Side chain choices for a minibinder against an archaeal MPN domain protein

An arginine stood out on one helix of the target, an MPN domain-containing protein from Archaea. It offered a binder both a positively charged tip to pair with and a long hydrocarbon stem to lean against.

The target sequence: MSRRKVWGIEREVLEMINQASRRTHPLEFVAAMRAEEGVIYELVLLPGSISSEGSATFPSFNLPIDLSIVGSVHSHPGPSNEPSEADLHLFSSYGSTHIITCVPYDMSSWRCYDRQGRPVELQVV

The starting minibinder, 88 residues long: GLEERLRALIALFRAEARAFLATKDPAHYHRMTSFFFQIIDVIFDLLIESLSSEATRERLNETFLPEYRIFRRVRHAYKREMARRAAQ

Structure prediction before any mutation:
């Protein structure tokens, strides 16, 4: 069985990410993401979706065994969406697709990364 | 409080969702969308209040997902209706 590579994300998912991030600022928002047919369409709120400790507290051990979950998203309380070393460790350990958003949490504030922390482009649909 | 507000917003959101599906009037879709994002705000206010409460986080996730599925279903119907009108 071949799984469809993630190529896109629904615009309202990005809007939800940024709105949640603005609401929780300066605490970090964290969630898992579901995709279907290669398009991210749903956020999964997790225990610990709000954390002052950053992505290092992402509770990957609590995620369901669910093939539709493709990776993670979290917010940075500062102006950079570049992954930290802790973020890179998370990306290599879990999922194929990861998003970071940052201040000011708008449609130009996010970046997508692969397991190795390399930037990837997603089409907004 | 916030729990009562959440329940009220869900009721309003669902009412506008039903009204859009029945009438296809875009105004209902736009009001539904406004209520949906207010639901998000209240959910995160509740999560902030309960920082370490695992039961509250699980409960709020269970509350959110059905509403999100409704929103997504109605958005797809909205997109189809707008495409239909553009083709007339």
């Amino acid at each position: 069985m071949s799984r469809r590579k993630v190529w896109g994300i629904e615009r309202e998912v990005l809007e939800m990410i940024n709105q949640a991030s603005r609401r929780t600022h300066p605490l970090e928002f964290v969630a898992a993401m579901r995709a279907e047919e290669g398009v991210i369409y749903e956020l999964v709120l997790l225990p610990g979706s709000i954390s002052s400790e950053g992505s290092a507290t992402f509770p990957s051990f609590n995620l369901p065994i669910d093939l539709s979950i493709v990776g993670s998203v979290h917010s940075h309380p500062g102006p950079s969406n570049e992954p930290s070393e802790a973020d890179l460790h998370l990306f290599s350990s879990y999922g194929s697709t990861h998003i970071i958003t940052c201040v000011p949490y708008d449609m130009s504030s996010w970046r997508c990364y692969d397991r190795q922390g390399r930037p990837v482009e997603l089409q907004v649909v | 409080g916030l729990e009562e507000r959440l329940r009220a917003l869900i009721a309003l959101f669902r009412a506008e969702a039903r009204a859009f599906l029945a009438t296809k009037d875009p105004a209902h879709y736009h009001r539904m969308t406004s209520f949906f994002f207010q639901i998000i705000d209240v959910i995160f206010d509740l999560l902030i209040e309960s920082l370490s409460s695992e039961a509250t986080r699980e409960r709020l996730n269970e509350t959110f997902l059905p509403e999100y599925r409704i929103f997504r279903r109605v958005r797809h119907a909205y997109k189809r209706e707008m495409a239909r009108r553009a083709a007339q």

That arginine was the target's Arg23. The binder's second helix lay along the target helix carrying Met16, Gln19 and Arg23, while its third helix covered the strand and loop from Tyr41 to Pro47. Each round made one replacement in the binder and compared the variant with the template, the best design up to that point. All structures and effects on binding were computed, not measured, with each verdict resting on how a structure prediction model rated the interface.

In round one, Arg72 to His, on the third helix, was predicted to weaken binding. The arginine had formed a salt bridge with the target's Glu10 and rested against its Tyr41. Histidine is shorter and usually uncharged, but the variant could not be placed reliably, so its contacts were unknown.

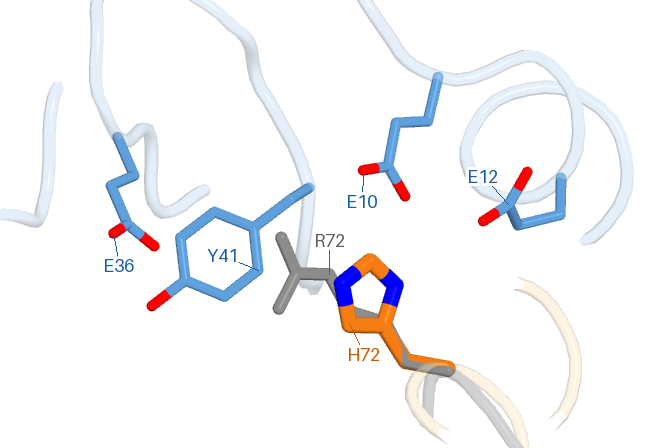
Arg72 to His, overlaid on the earlier design's pose, with the old side chain gray, the new one orange and target Glu10, Glu12, Glu36 and Tyr41 blue. Throughout, dashed lines are the polar contacts of just the one model drawn; the text follows the consensus of the predictions, so the two can differ.

Phe64 to Val, in round two, underperformed in silico. The phenylalanine had reached from the third helix to the target's loop residue Leu45. Valine may have been too short to span that gap, though the model gave no trustworthy arrangement to check.

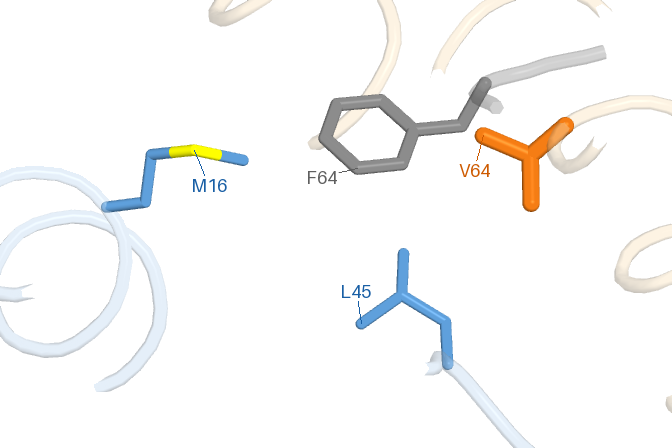
Phe64 to Val, shown with target Met16 and Leu45.

Round three changed Phe44 to Met, and the variant was predicted to bind far better. From the second helix, the ring had touched the target's Ala20, Arg23, Thr24, Phe29 and Leu45. Methionine kept all but Leu45, which suggested that a slimmer, flexible chain fitted this largely nonpolar patch more comfortably. This variant became the template.

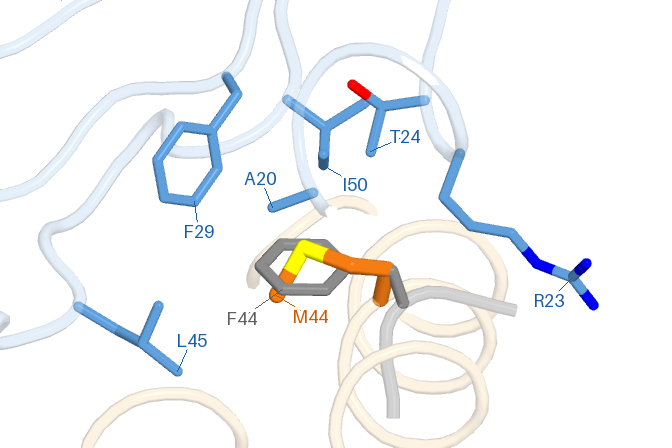
Phe44 to Met among target Ala20, Arg23, Thr24, Phe29 and Leu45.

Leu60 to Tyr, in round four, was predicted to be neutral. The third-helix leucine had only grazed the target's Leu45, and tyrosine found no lasting partner, so there was apparently little to lose or gain. Leucine stayed.

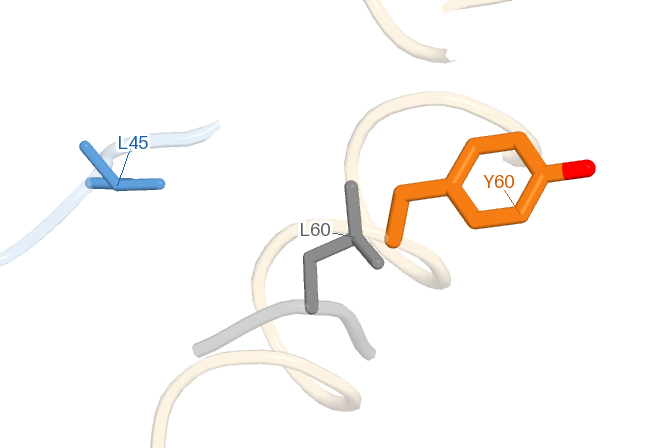
Leu60 to Tyr, shown with target Leu45.

In round five, Phe37 to Leu was inferior by the score. The second-helix ring had spread across the target's Glu15, Met16 and Gln19, whereas leucine met only Gln19. Being hydrophobic was probably not enough without the breadth of the ring.

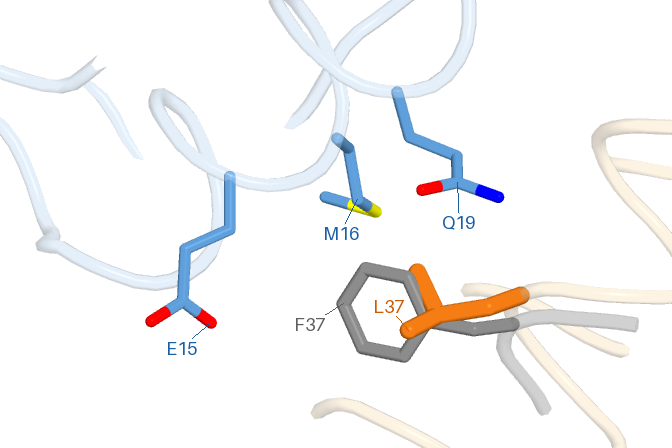
Phe37 to Leu beside target Glu15, Met16 and Gln19.

Round six, Arg57 to Gln on the third helix, was predicted to strengthen binding greatly. Arginine had lain along the target's Leu45, Leu46 and Pro47. Glutamine stayed against Pro47 and hydrogen-bonded to the backbone of target Gly48, while the binder's Asn61 gained packing and a backbone hydrogen bond with target Leu46. A compact, neutral amide seemed to suit this uncharged loop, and Gln57 joined Met44 in the template.

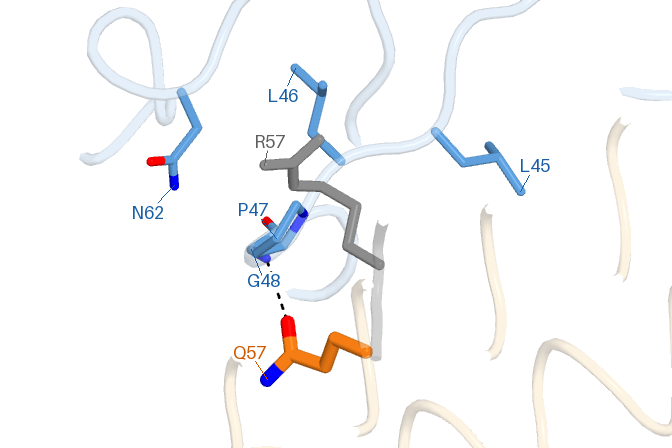
Arg57 to Gln at target Leu45, Leu46, Pro47 and Gly48.

Met44 to Tyr, in round seven, was predicted to be strongly deleterious. Tyrosine kept methionine's partners and added the target's Leu45 and Ile50, but binder Ile48 lost touch with Ile50, as did binder Gln57 with target Pro47. A rigid ring may have crowded the patch at its neighbours' expense.

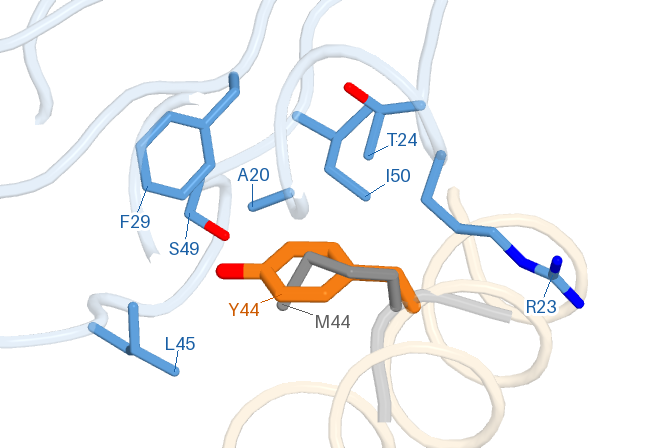
Met44 to Tyr among target Ala20, Arg23, Thr24, Phe29, Leu45 and Ile50.

Round eight repeated Arg72 to His on the newer template, and it underperformed in silico. Here both side chains simply rested on the target's Tyr41, so the contacts did not explain the difference. Losing a positive charge near the target's glutamates was one possible cause.

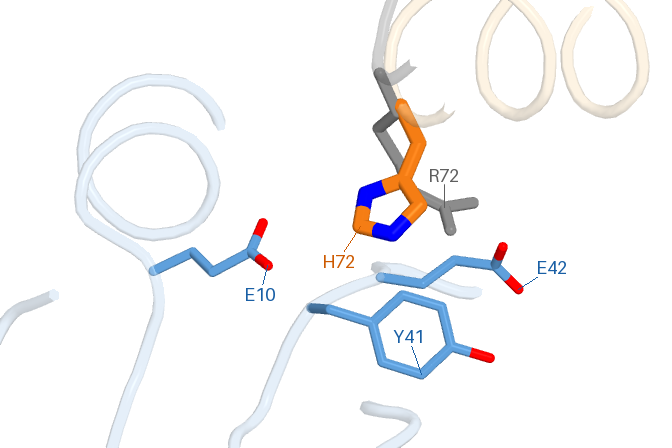
Arg72 to His, shown with target Glu10, Tyr41 and Glu42.

With Met44 to Gly, the round nine variant was predicted to bind far worse. Glycine merely brushed the target's Arg23 and Thr24 and left Ala20 and Phe29 behind, while contacts elsewhere were both gained and lost. Removing the side chain probably left a hollow and may also have loosened the helix.

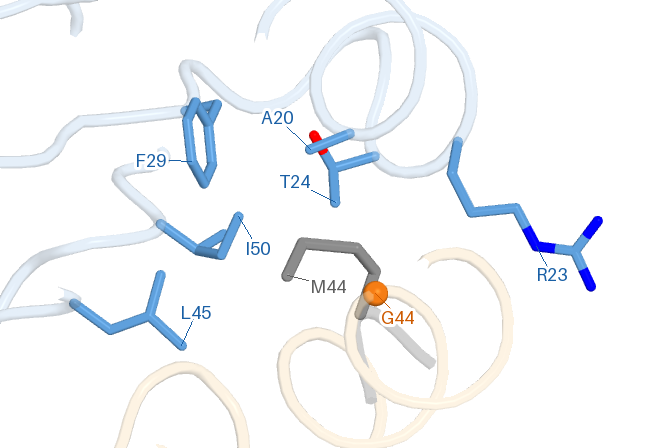
Met44 to Gly among target Ala20, Arg23, Thr24 and Phe29.

In round ten, Asp45 to Glu on the second helix was inferior by the score. Aspartate had formed a salt bridge with the target's Arg23, which glutamate hardly touched, and binder Ile48 came away from target Leu27 and Ile50. With the charge unchanged, the extra carbon presumably put the acidic group out of position.

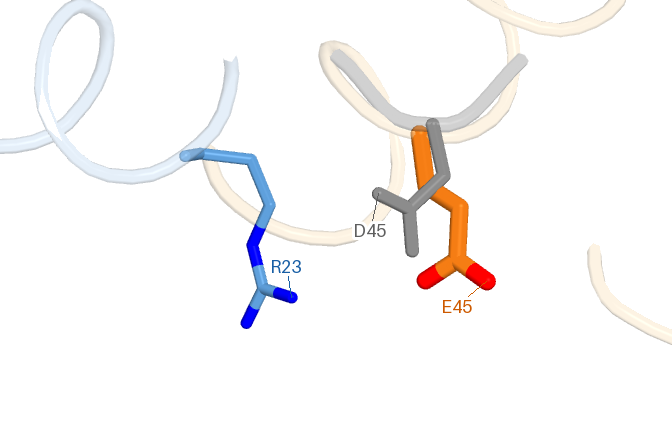
Asp45 to Glu beside target Arg23.

Phe36 to Ala, in round eleven, was predicted to weaken binding. The second-helix ring had pressed against the target's Met16, and alanine made no consistent contact. The binder's Phe71 picked up Met16, but its Tyr68 let go of target Leu43. The lost hydrophobic cover likely outweighed any compensation.

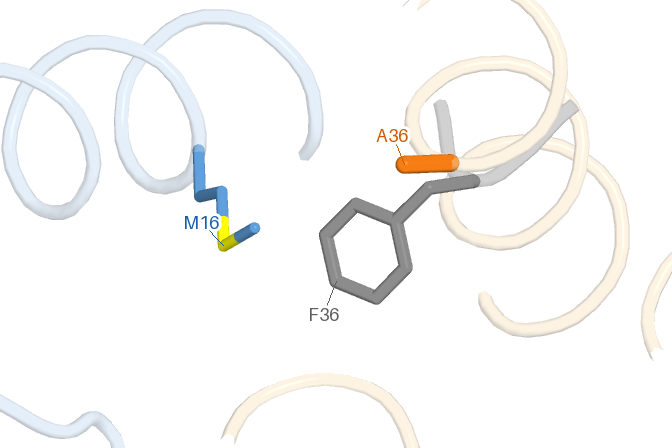
Phe36 to Ala, shown with target Met16.

Round twelve changed Asp41 to Leu, which underperformed by a wide margin in silico. This second-helix aspartate had hydrogen-bonded to the target's Gln19 and sat against Arg23. Leucine's side chain cannot make such a bond, a plausible cause, although the variant's placement was too uncertain to interpret.

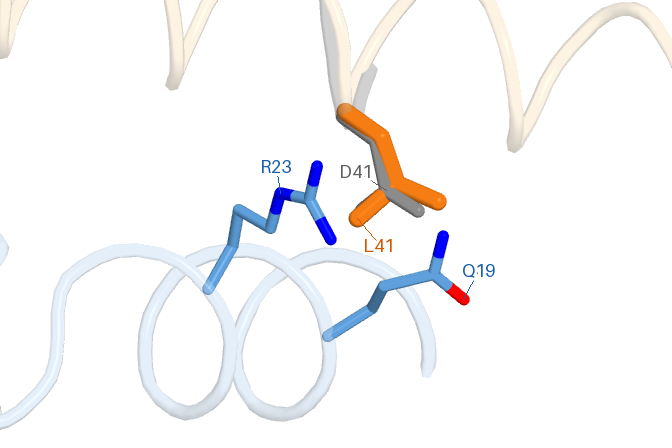
Asp41 to Leu, overlaid on the earlier design's pose, with target Gln19 and Arg23.

Asp45 to Val, in round thirteen, was predicted to be strongly deleterious. Valine still touched the target's Arg23 but could not pair with its charge, and binder Asn61 lost its hold on target Leu46. Nonpolar contact appeared to be a poor substitute for the salt bridge.

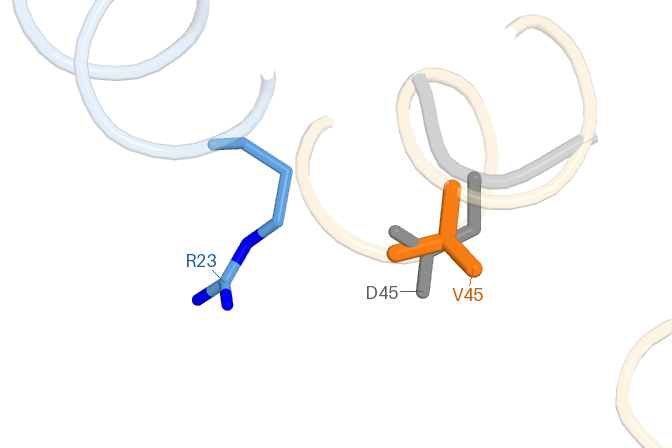
Asp45 to Val beside target Arg23.

In round fourteen, Asp45 to Met was far inferior by the score. Methionine also traded the salt bridge for plain contact with the target's Arg23, and binder Asn61 again parted from target Leu46. Both uncharged replacements cost more than glutamate had, suggesting that charge and length each mattered here.

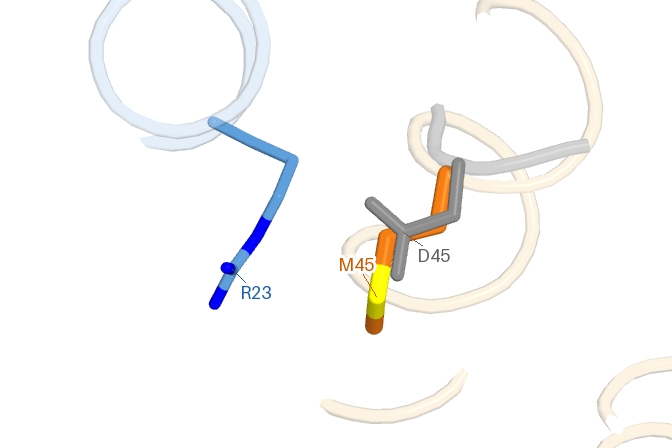
Asp45 to Met beside target Arg23.

Phe64 to Tyr, in round fifteen, was about level by the score. The ring stayed on the target's Leu45, gave up Met16 and gained a hydrogen bond to the backbone of target Leu43, while binder Asn61 lost its bond to target Leu46. Gains and losses may have cancelled, and the template kept phenylalanine.

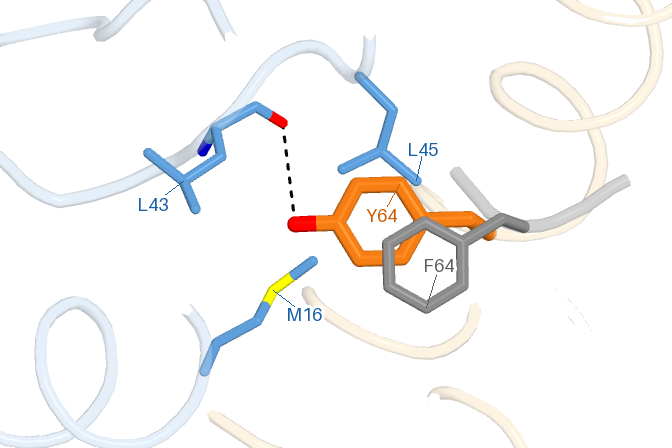
Phe64 to Tyr among target Met16, Leu43 and Leu45.

Round sixteen changed Tyr68 to Gln on the third helix, and the variant outperformed the template in silico. Glutamine preserved the contacts with target Met16 and Leu43, including the hydrogen bond to the Leu43 backbone, but dropped Glu42. The binder's Ile40, Leu65 and Phe71 gained contact with the target's Gln19, Glu42 and Met16, respectively, although binder Ile48 and Asn61 lost some contact with the loop. The smaller side chain perhaps let its neighbours settle closer, and it was kept.

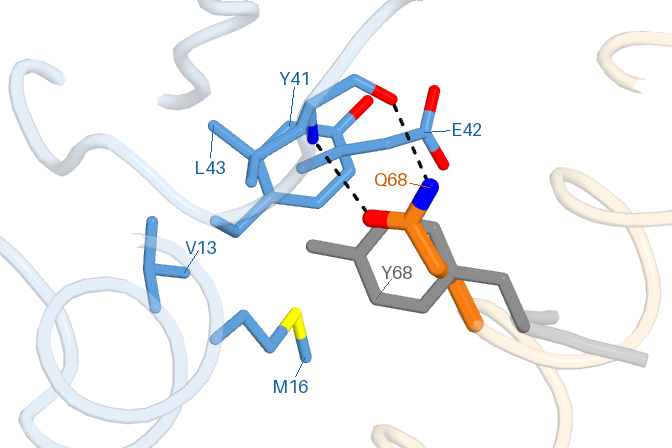
Tyr68 to Gln among target Val13, Met16, Tyr41, Glu42 and Leu43.

The best design of the series combined Phe44 to Met, Arg57 to Gln and Tyr68 to Gln. It was predicted to bind far better than the start, and its interface was modelled with confidence.

Its sequence: GLEERLRALIALFRAEARAFLATKDPAHYHRMTSFFFQIIDVIMDLLIESLSSEATQERLNETFLPEQRIFRRVRHAYKREMARRAAQ

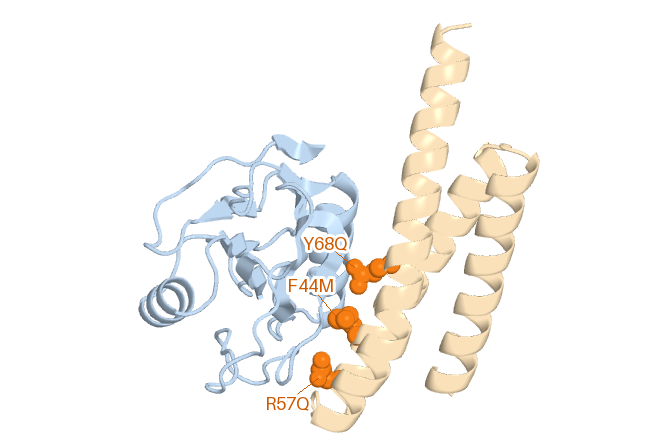
The whole final complex, with the target pale blue, the binder pale orange and the side chains that differ from the start as orange spheres.

On the binder's second helix, the predictions favored phenylalanines at 36 and 37 over the target's Met16, and a flexible methionine at 44 against the stem of Arg23 and its neighbours. Beside these they favored aspartates, at 41 to hydrogen-bond with target Gln19 and at 45 to pair with target Arg23. On the third helix, they favored glutamines at 57 and 68 for bonding to the target's backbone, an aromatic ring at 64 against target Leu45, and arginine at 72, which in the best design formed salt bridges with target Glu10 and Glu36.

The choices to avoid, by the same predictions, were smaller hydrophobic residues at binder positions 36, 37 and 64, a ring or glycine at 44, nonpolar residues at 41 and 45, and histidine at 72. Even a longer acid at 45 was disfavored, so the target's Arg23 appeared to need a partner of matching reach as well as opposite charge.